Fitting an antibody to the charged helices of an ABM domain

A protein surface that mixes acids, bases and small oily patches sets a binder an awkward problem. Burying a charge means stripping away its water and offering something in return, while the nonpolar atoms next door need a close fit. The target here, an ABM domain-containing protein from Bacillales, has just such a surface, and the binder is an antibody Fv. All structures and outcomes below are computed predictions rather than measurements.

The target sequence: MSQFSLFGKFTVEEENRDLLADILLEAAESMKEQEACEVYIVSVSESEADAVYVYETWRDEEAHQASLSLEVTQKLISRAKPIITGMERIQSLKTLGGKGV

The starting binder: VH: DVQLQESGPSLVKPSQTLSLTCSVTGDSIVLGEWSWIRKFPGNRLEYMGFVLLRGAAYYNPSLKSRISITRDTSKNQYYLDLNSVTTEDTATYYCANILEDYWGQGTLVTVSA VL: DIVLTQSPATLSVTPGNSVSLSCRASQSVDDDLHWYQQKSHESPRLLIKYATTLQSGIPSRFSGSGSGTDFTLSINSVETEDFGMYFCQQINSLPYTFGGGTKLEIK

Co-folded model of the target and the binder:
Amino acid sequence: MSQFSLFGKFTVEEENRDLLADILLEAAESMKEQEACEVYIVSVSESEADAVYVYETWRDEEAHQASLSLEVTQKLISRAKPIITGMERIQSLKTLGGKGV
Amino acid sequence: DVQLQESGPSLVKPSQTLSLTCSVTGDSIVLGEWSWIRKFPGNRLEYMGFVLLRGAAYYNPSLKSRISITRDTSKNQYYLDLNSVTTEDTATYYCANILEDYWGQGTLVTVSA
Amino acid sequence: DIVLTQSPATLSVTPGNSVSLSCRASQSVDDDLHWYQQKSHESPRLLIKYATTLQSGIPSRFSGSGSGTDFTLSINSVETEDFGMYFCQQINSLPYTFGGGTKLEIK
Repeated sequence: MSQFSLFGKFTVEEENRDLLADILLEAAESMKEQEACEVYIVSVSESEADAVYVYETWRDEEAHQASLSLEVTQKLISRAKPIITGMERIQSLKTLGGKGV
Repeated sequence: DVQLQESGPSLVKPSQTLSLTCSVTGDSIVLGEWSWIRKFPGNRLEYMGFVLLRGAAYYNPSLKSRISITRDTSKNQYYLDLNSVTTEDTATYYCANILEDYWGQGTLVTVSA
Repeated sequence: DIVLTQSPATLSVTPGNSVSLSCRASQSVDDDLHWYQQKSHESPRLLIKYATTLQSGIPSRFSGSGSGTDFTLSINSVETEDFGMYFCQQINSLPYTFGGGTKLEIK
């Protein structure tokens, strides 16, 4: 079965980018306990001082949806909300395979 | 059970640096928001700031030129340094992780000559 | 900073009666509001999280309501162990802020 991937962008004030990145890297660490989460990658661009990107791959869309109800996910949302200025789901993707998945 | 315990001096002279340690047992400080909060005489609470996994920290703007929050994961401790204190910094200082509802017992620090 | 205004400053009540404590925010904090109890010489104790959710281990006589800017902590049938200070805290925006507190005392 093909997997479900998300590519998203969070915006912040520039002075808060490192703070948000650290929060999201804690999310990535927590995903080690989530067998349905195959990939959780946090990235920044040198050309965008006000943004942090997340790429996620889940076994299916239902697994991703279920993860939103987890206590750990709710706590991450609560920690990010006070500092983000925006969020955007750039794309939802059907992942066909590849190296690392 | 998770326990947080503040330690440090109870008396600090004006213009000195107030330095406190929070020792955490029962949970690791690698993840989460590890905070300092103080309660002034008259029951006013102030959120001072927190430190995170990669060493990123948030500081209340009212304090940011004077405050530093750091951590040492090998000791499972995190620290408050507050520079150039005045008598207005007299308060009970708590270490805390709000989202986990972890609080230390608090330590009264008096700033006086 | 978001200012939280608690009222009344002091509330005197006979045990067995019910009370309501008010917290008003200077701007919307959605439901990102917590209620704490603090007794003398103790650390704060979380009662209600996210405006309405009772924290595990807290008696059901405590309840929270409200959203946006106007929040209420209710205590049905106050017991003697309930006397002390009550604080609201917002976690919608940094810096997090606390209300000035309501002292609940025996009448």

Numbering runs sequentially along each chain, not by an antibody scheme. The target's helices present an acidic stretch, with Asp18, Asp22 and Glu26 among Leu19, Ile23 and Leu25, and a basic stretch, with Lys75, Arg79 and Lys81 near Pro82 and Ile83. At the start, heavy-chain CDR-H2 covers much of the first, while CDR-H3 and the light-chain loops meet the second. Each variant is compared with the baseline, the best design so far.

What is the binding outcome of heavy-chain F50E? Predicted binding is severely impaired, and the baseline stays. Heavy-chain Phe50, in CDR-H2, rests against target Leu19, whereas the glutamate variant yields no reliable structure of the complex. A carboxylate is probably a poor substitute for a ring beside a leucine, which cannot compensate it for lost water.

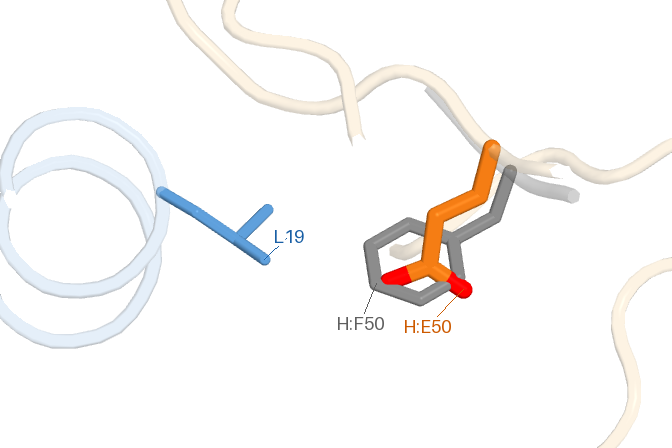
Heavy-chain F50E beside target Leu19, with the old side chain in gray, the new one in orange and target residues in blue. These views use one predicted model apiece and draw its polar contacts as dashes; the text follows the consensus of the predictions, so the two can differ.

Put plainly, does heavy-chain E33I with light-chain Y50I + N92Q + L94P help or harm? It harms predicted binding badly and is dropped. In the baseline, heavy-chain Glu33 forms a salt bridge with target Arg79, and light-chain Tyr50 hydrogen-bonds to target Ser78. In CDR-L3, Asn92 grazes target Lys81 and Pro82, and Leu94 lies against target Pro82 and Ile83. Isoleucine can supply neither polar bond, but with four edits and no trustworthy pose, the blame cannot be assigned.

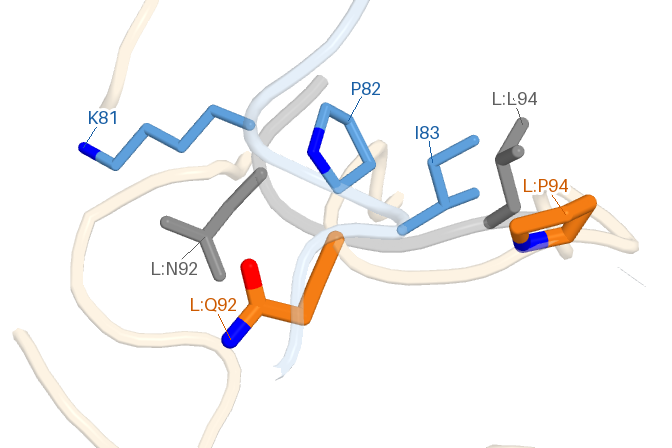
Light-chain L94P + N92Q with target Lys81, Pro82 and Ile83.

Does heavy-chain G32N + E33Q + E100D with light-chain Q55E help or hurt? It helps in the prediction and becomes the baseline. In CDR-H1, Gln33 keeps its place against target Arg79, with a hydrogen bond replacing the salt bridge. Asn32 only brushes target Glu26 and Arg79, where glycine made a backbone hydrogen bond to Glu26. Heavy-chain Asp100 lacks the glutamate's salt bridge to target Lys75, and light-chain position 55 makes no lasting contact either way. These contacts do not explain the gain, which belongs to the four edits together.

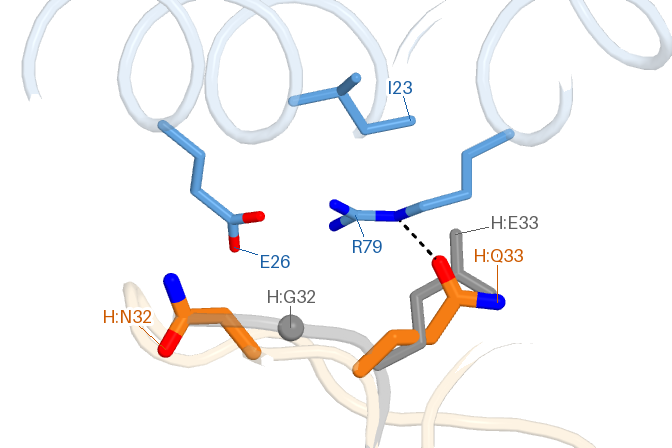
Heavy-chain E33Q + G32N with target Ile23, Glu26 and Arg79.

How does heavy-chain Q33N + L52F + A56T + D101N affect the bound state? The modelled complex is strongly destabilised, so the baseline holds. The edits disturb both stretches: Gln33 bonds to target Arg79, Asp101 pairs with target Lys75, Leu52 nestles against target Leu19, Asp22 and Ile23, and Ala56 meets target Leu19 and Asp22. Shorter reach, a lost charge or extra bulk could each matter, and no dependable pose emerges to separate them.

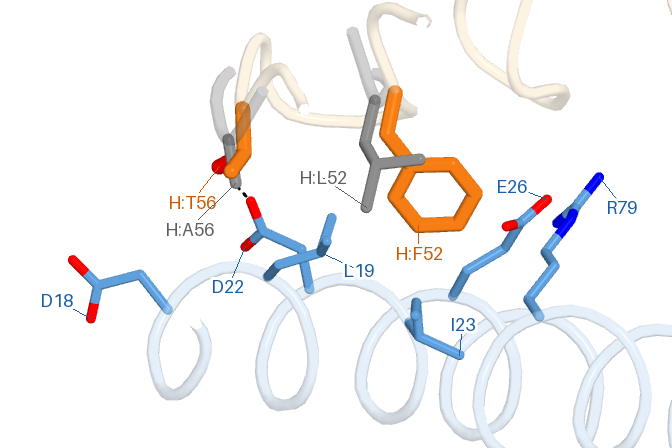
Heavy-chain L52F + A56T with target Asp18, Leu19, Asp22, Ile23, Glu26 and Arg79.

Is light-chain Y96F likely to strengthen binding? No, it is predicted to be about neutral and is not kept. Either ring at this CDR-L3 position sits against target Pro82, suggesting that the hydroxyl contributes little. Elsewhere, light-chain Leu94 loses touch with that proline and heavy-chain Arg54 picks up target Glu26.

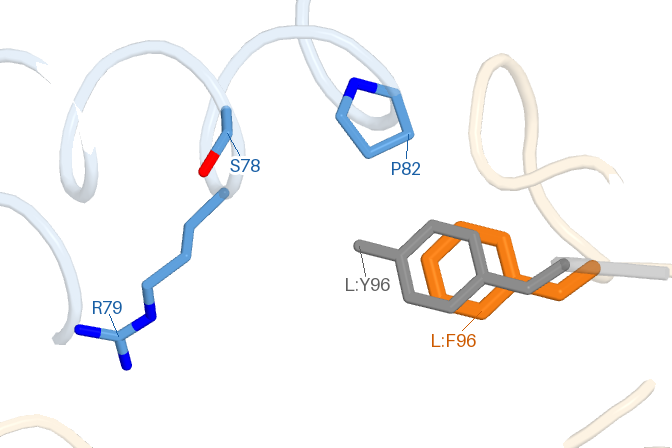
Light-chain Y96F with target Ser78, Arg79 and Pro82.

What becomes of binding with heavy-chain L52Y? It is predicted to be greatly impaired, and the leucine stays. Leu52 fits against target Leu19, Asp22 and Ile23, while tyrosine leaves no credible bound arrangement. The likely reason is that this spot suits a compact, branched side chain and lacks room for a ring, which would also fit the earlier variant containing L52F.

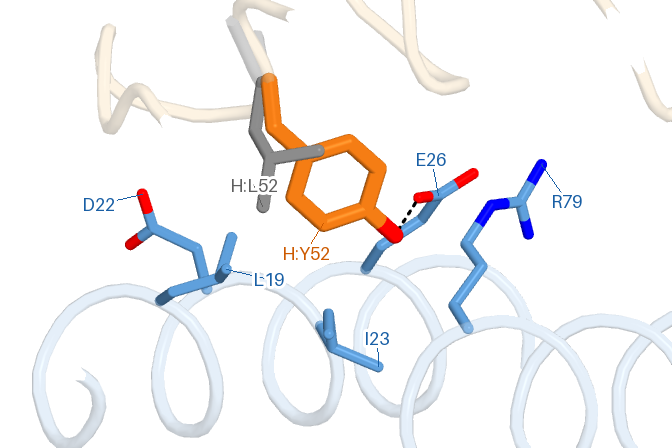
Heavy-chain L52Y with target Leu19, Asp22, Ile23, Glu26 and Arg79.

Does heavy-chain R54K + A56S + I98S with light-chain D32N help or harm? It does considerable harm to predicted binding and is set aside. In CDR-H2, Lys54 still lies along target Asp22 and Leu25, and Ser56 still meets target Leu19 and hydrogen-bonds to Asp22. The visible losses are on the basic stretch: heavy-chain Ser98 gives up isoleucine's packing on target Lys75, and light-chain Asn32 gives up aspartate's salt bridge to target Lys81. Those are plausible causes, which a new bond from light-chain Asn92 to that Lys81 apparently cannot offset, but neither is isolated.

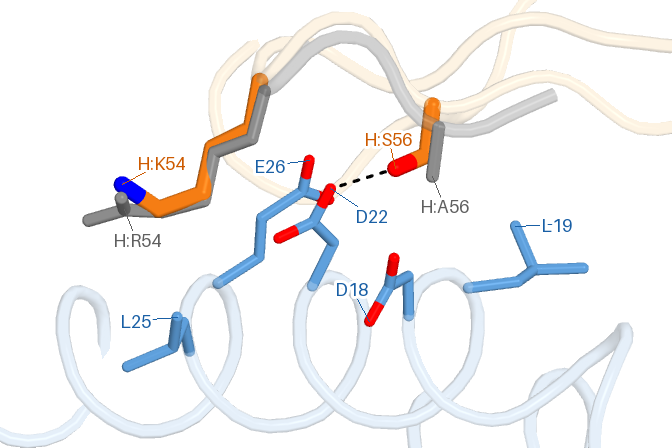
Heavy-chain A56S + R54K with target Asp18, Leu19, Asp22, Leu25 and Glu26.

Will heavy-chain A56P help or hurt? It hurts a great deal in the model, and alanine is retained. Proline keeps the contacts with target Leu19 and Asp22 and adds Asp18, while heavy-chain Arg54 gains a salt bridge to target Asp22. What disappears is the hydrogen bond from the backbone of Ala56 to that aspartate. Proline has no amide hydrogen to donate and also constrains the loop, which probably outweighs the new contacts.

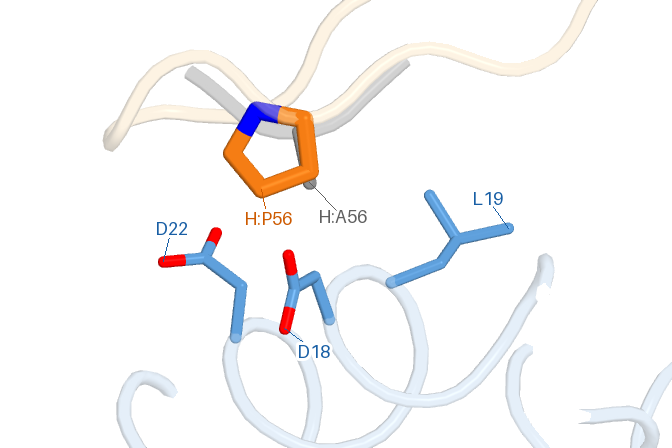
Heavy-chain A56P with target Asp18, Leu19 and Asp22.

What does heavy-chain N32D do to the bound state? It is predicted to destabilise it, leaving the baseline unchanged. Asparagine lightly touches target Glu26 and Arg79. Aspartate does the same and also grazes target Lys75, but forms no salt bridge. It may simply put an unpaired negative charge too near the target's glutamate.

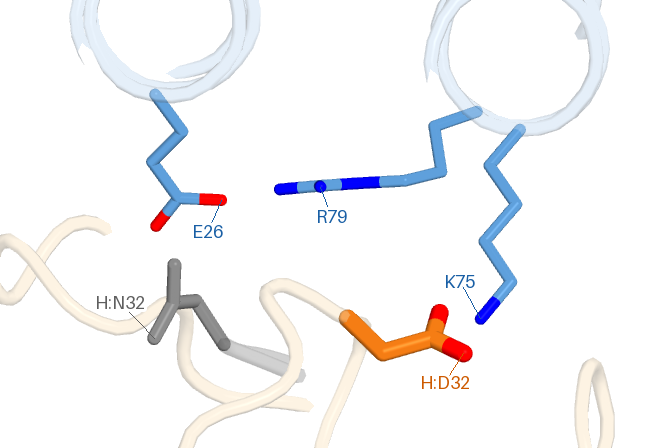
Heavy-chain N32D with target Glu26, Lys75 and Arg79.

Is heavy-chain Q33G likely to strengthen binding? No, the prediction is weaker binding, and glutamine stays. Gln33 both hydrogen-bonds to target Arg79 and packs against it, whereas glycine only skims that arginine and target Glu26. Removing the side chain presumably costs both the polar partner and the surface it offered.

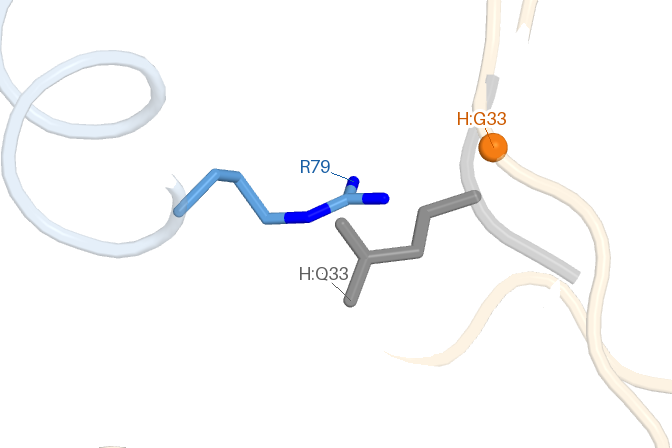
Heavy-chain Q33G with target Arg79.

How does binding fare with heavy-chain N32K? Predicted binding is impaired, and the edit is discarded. Lysine might seem a natural partner for target Glu26, yet it hardly touches it and loses asparagine's faint contact with target Arg79. Neighbouring heavy-chain residues gain contacts without rescuing the variant. Since both charges do worse here, a position between an acid and a base seems to prefer a neutral side chain.

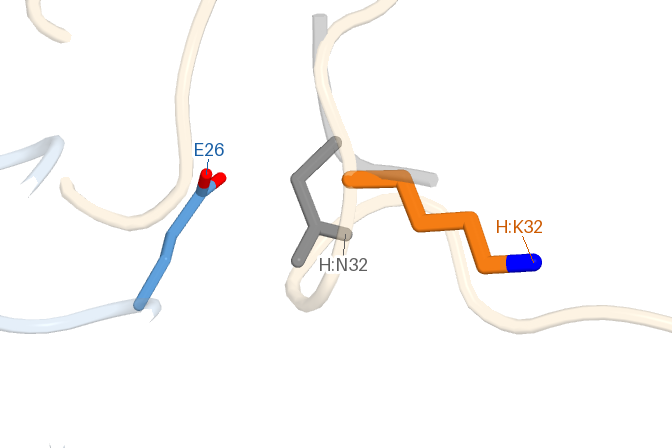
Heavy-chain N32K with target Glu26.

In plain terms, does heavy-chain Q33S help or harm? It harms computed binding and is not adopted. Serine can form hydrogen bonds, but here it makes only glancing contact with target Arg79, losing glutamine's bond and packing. Together with the glycine result, this suggests that the position needs reach as well as polarity.

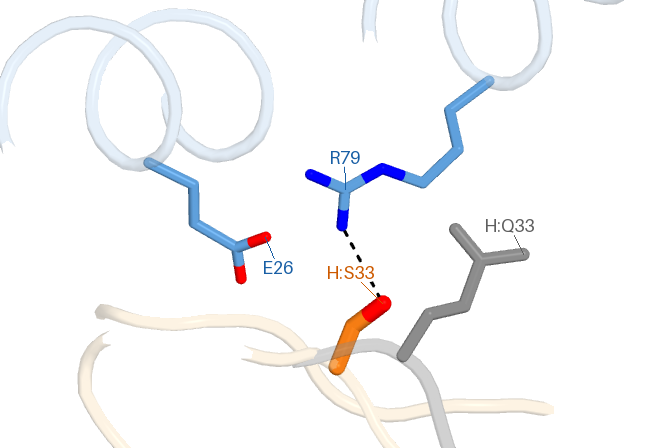
Heavy-chain Q33S with target Glu26 and Arg79.

Does heavy-chain L99F help or hurt? It helps predicted binding and joins the baseline. Leucine at this CDR-H3 position leans on target Lys75 and Arg79, while phenylalanine lies against target Ser78 and Arg79. An arginine offers a hydrocarbon stem and a flat, charged tip, both good company for an aromatic ring, so the broader side chain probably covers it better.

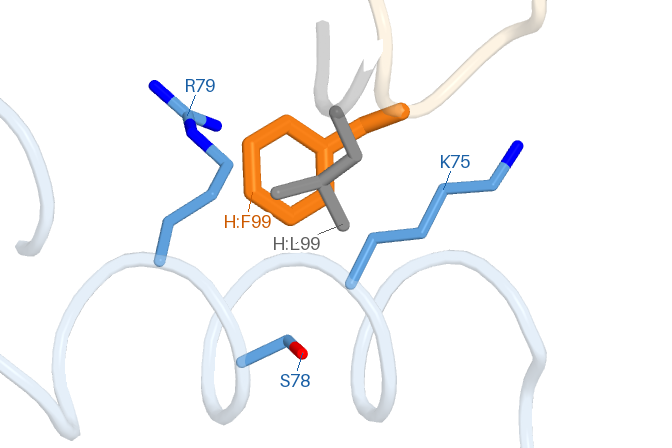
Heavy-chain L99F with target Lys75, Ser78 and Arg79.

What is the impact of light-chain L94Y on the bound state? The predicted complex is much less stable, so leucine remains. Leu94 packs against target Pro82, but tyrosine loses that contact and ends up just brushing target Leu19. Heavy-chain Phe99 also loses target Ser78. The larger ring seems to shift the way the antibody sits.

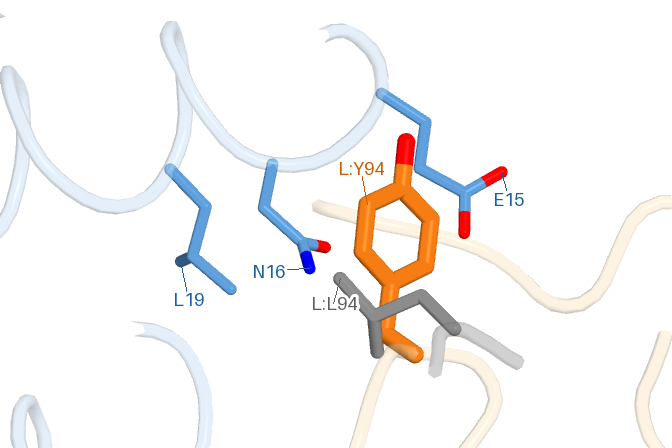
Light-chain L94Y with target Glu15, Asn16 and Leu19, with the old binder laid onto the new pose.

Is heavy-chain F99S likely to strengthen binding? No, it is expected to weaken it sharply, and phenylalanine is kept. Serine makes no sustained contact with the target, abandoning the ring's packing on target Ser78 and Arg79. A new backbone hydrogen bond from heavy-chain Leu53 to target Glu26 does not make up for it. The order of phenylalanine, then leucine, then serine points to a need for nonpolar bulk.

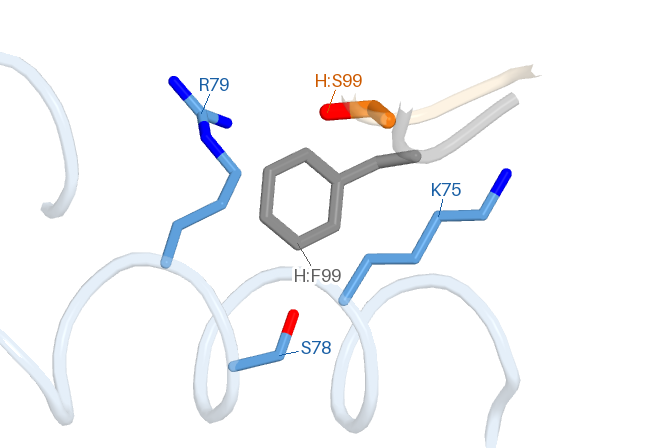
Heavy-chain F99S with target Lys75, Ser78 and Arg79.

What is the outcome for binding of heavy-chain D100E? Predicted binding is essentially unchanged, and aspartate stays. In the current baseline, Asp100 does form a salt bridge with target Lys75. Restoring glutamate preserves that bridge and adds some packing on the lysine, whose flexibility may let it meet an acid of either length.

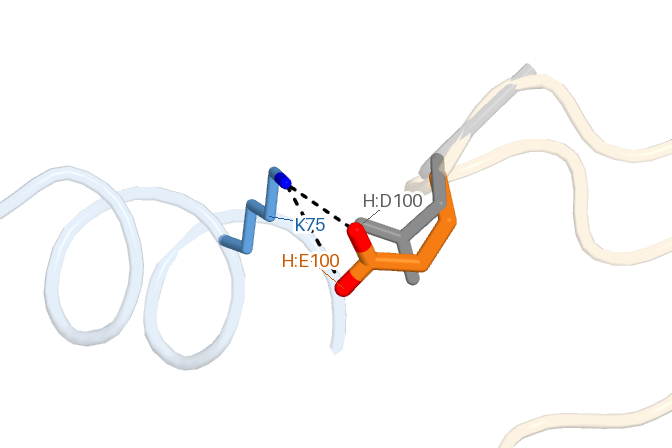
Heavy-chain D100E with target Lys75.

Does heavy-chain G55R help or harm? Neither, really, according to the prediction, so it is not carried forward. Glycine and arginine at this CDR-H2 position both make only marginal contact with target Asp22, and the added charge finds no salt bridge. CDR-H1 gains contacts with target Glu26 and Glu29 without any clear benefit.

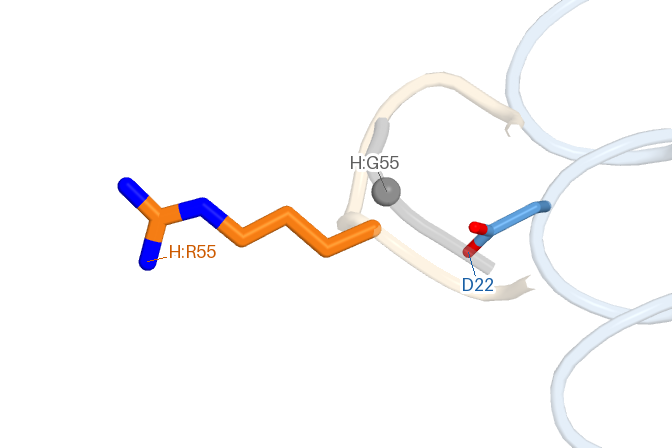
Heavy-chain G55R with target Asp22.

Does heavy-chain L31S help or hurt? It helps in the model and becomes the baseline. Leu31, in CDR-H1, has no consistent contact with the target at this stage, whereas serine settles against target Arg79. Heavy-chain Asn32 now hydrogen-bonds to target Glu26 through both backbone and side chain, and heavy-chain Leu53 gains a backbone bond to target Asp22. The smaller residue may let these loops seat more closely.

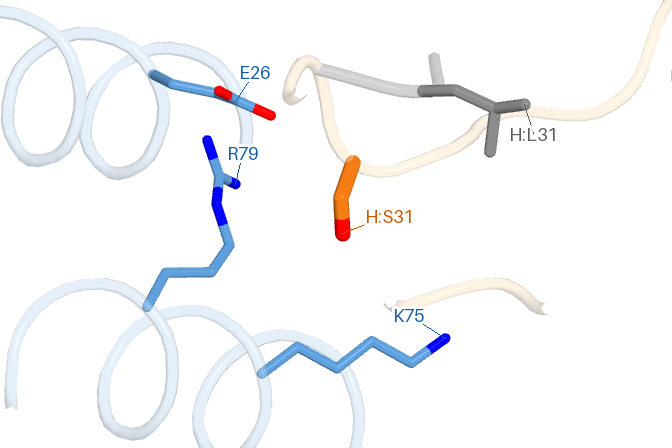
Heavy-chain L31S with target Glu26, Lys75 and Arg79.

That variant is the best overall, with a confidently modelled interface and predicted binding far better than the start. It carries heavy-chain L31S + G32N + E33Q + L99F + E100D and light-chain Q55E.

The final binder: VH: DVQLQESGPSLVKPSQTLSLTCSVTGDSIVSNQWSWIRKFPGNRLEYMGFVLLRGAAYYNPSLKSRISITRDTSKNQYYLDLNSVTTEDTATYYCANIFDDYWGQGTLVTVSA VL: DIVLTQSPATLSVTPGNSVSLSCRASQSVDDDLHWYQQKSHESPRLLIKYATTLESGIPSRFSGSGSGTDFTLSINSVETEDFGMYFCQQINSLPYTFGGGTKLEIK

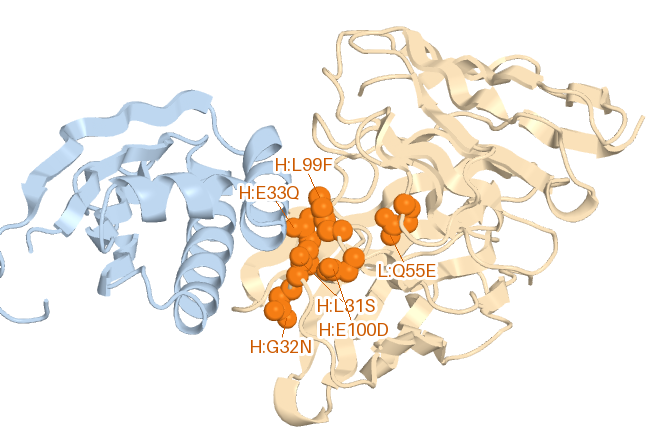
The whole final complex, with the target in pale blue, the binder in pale orange and side chains that differ from the start as orange spheres.

On the target's acidic stretch, the predictions favor close packing and backbone hydrogen bonds. Heavy-chain Phe50 and a compact Leu52 suit the patch around target Leu19, while the backbone of heavy-chain positions 53 to 56 bonds to target Asp22. A small Ser31 and a neutral Asn32 on the heavy chain suit the space between target Glu26 and Arg79.

On the basic stretch, they favor surrounding target Arg79 with a long polar side chain at heavy-chain 33 and an aromatic ring at heavy-chain 99. Either acid at heavy-chain 100 serves target Lys75, and leucine at light-chain 94 suits target Pro82. The best design also pairs light-chain Asp30 and Asp32 with target Lys81, light-chain Tyr50 with target Ser78, and light-chain Lys49 with target Glu71, though none of these is tested alone.

The predictions argue against glutamate at heavy-chain 50, either charge at heavy-chain 32, very short side chains at heavy-chain 33 or 99, proline at heavy-chain 56, and tyrosine in place of the leucines at heavy-chain 52 and light-chain 94.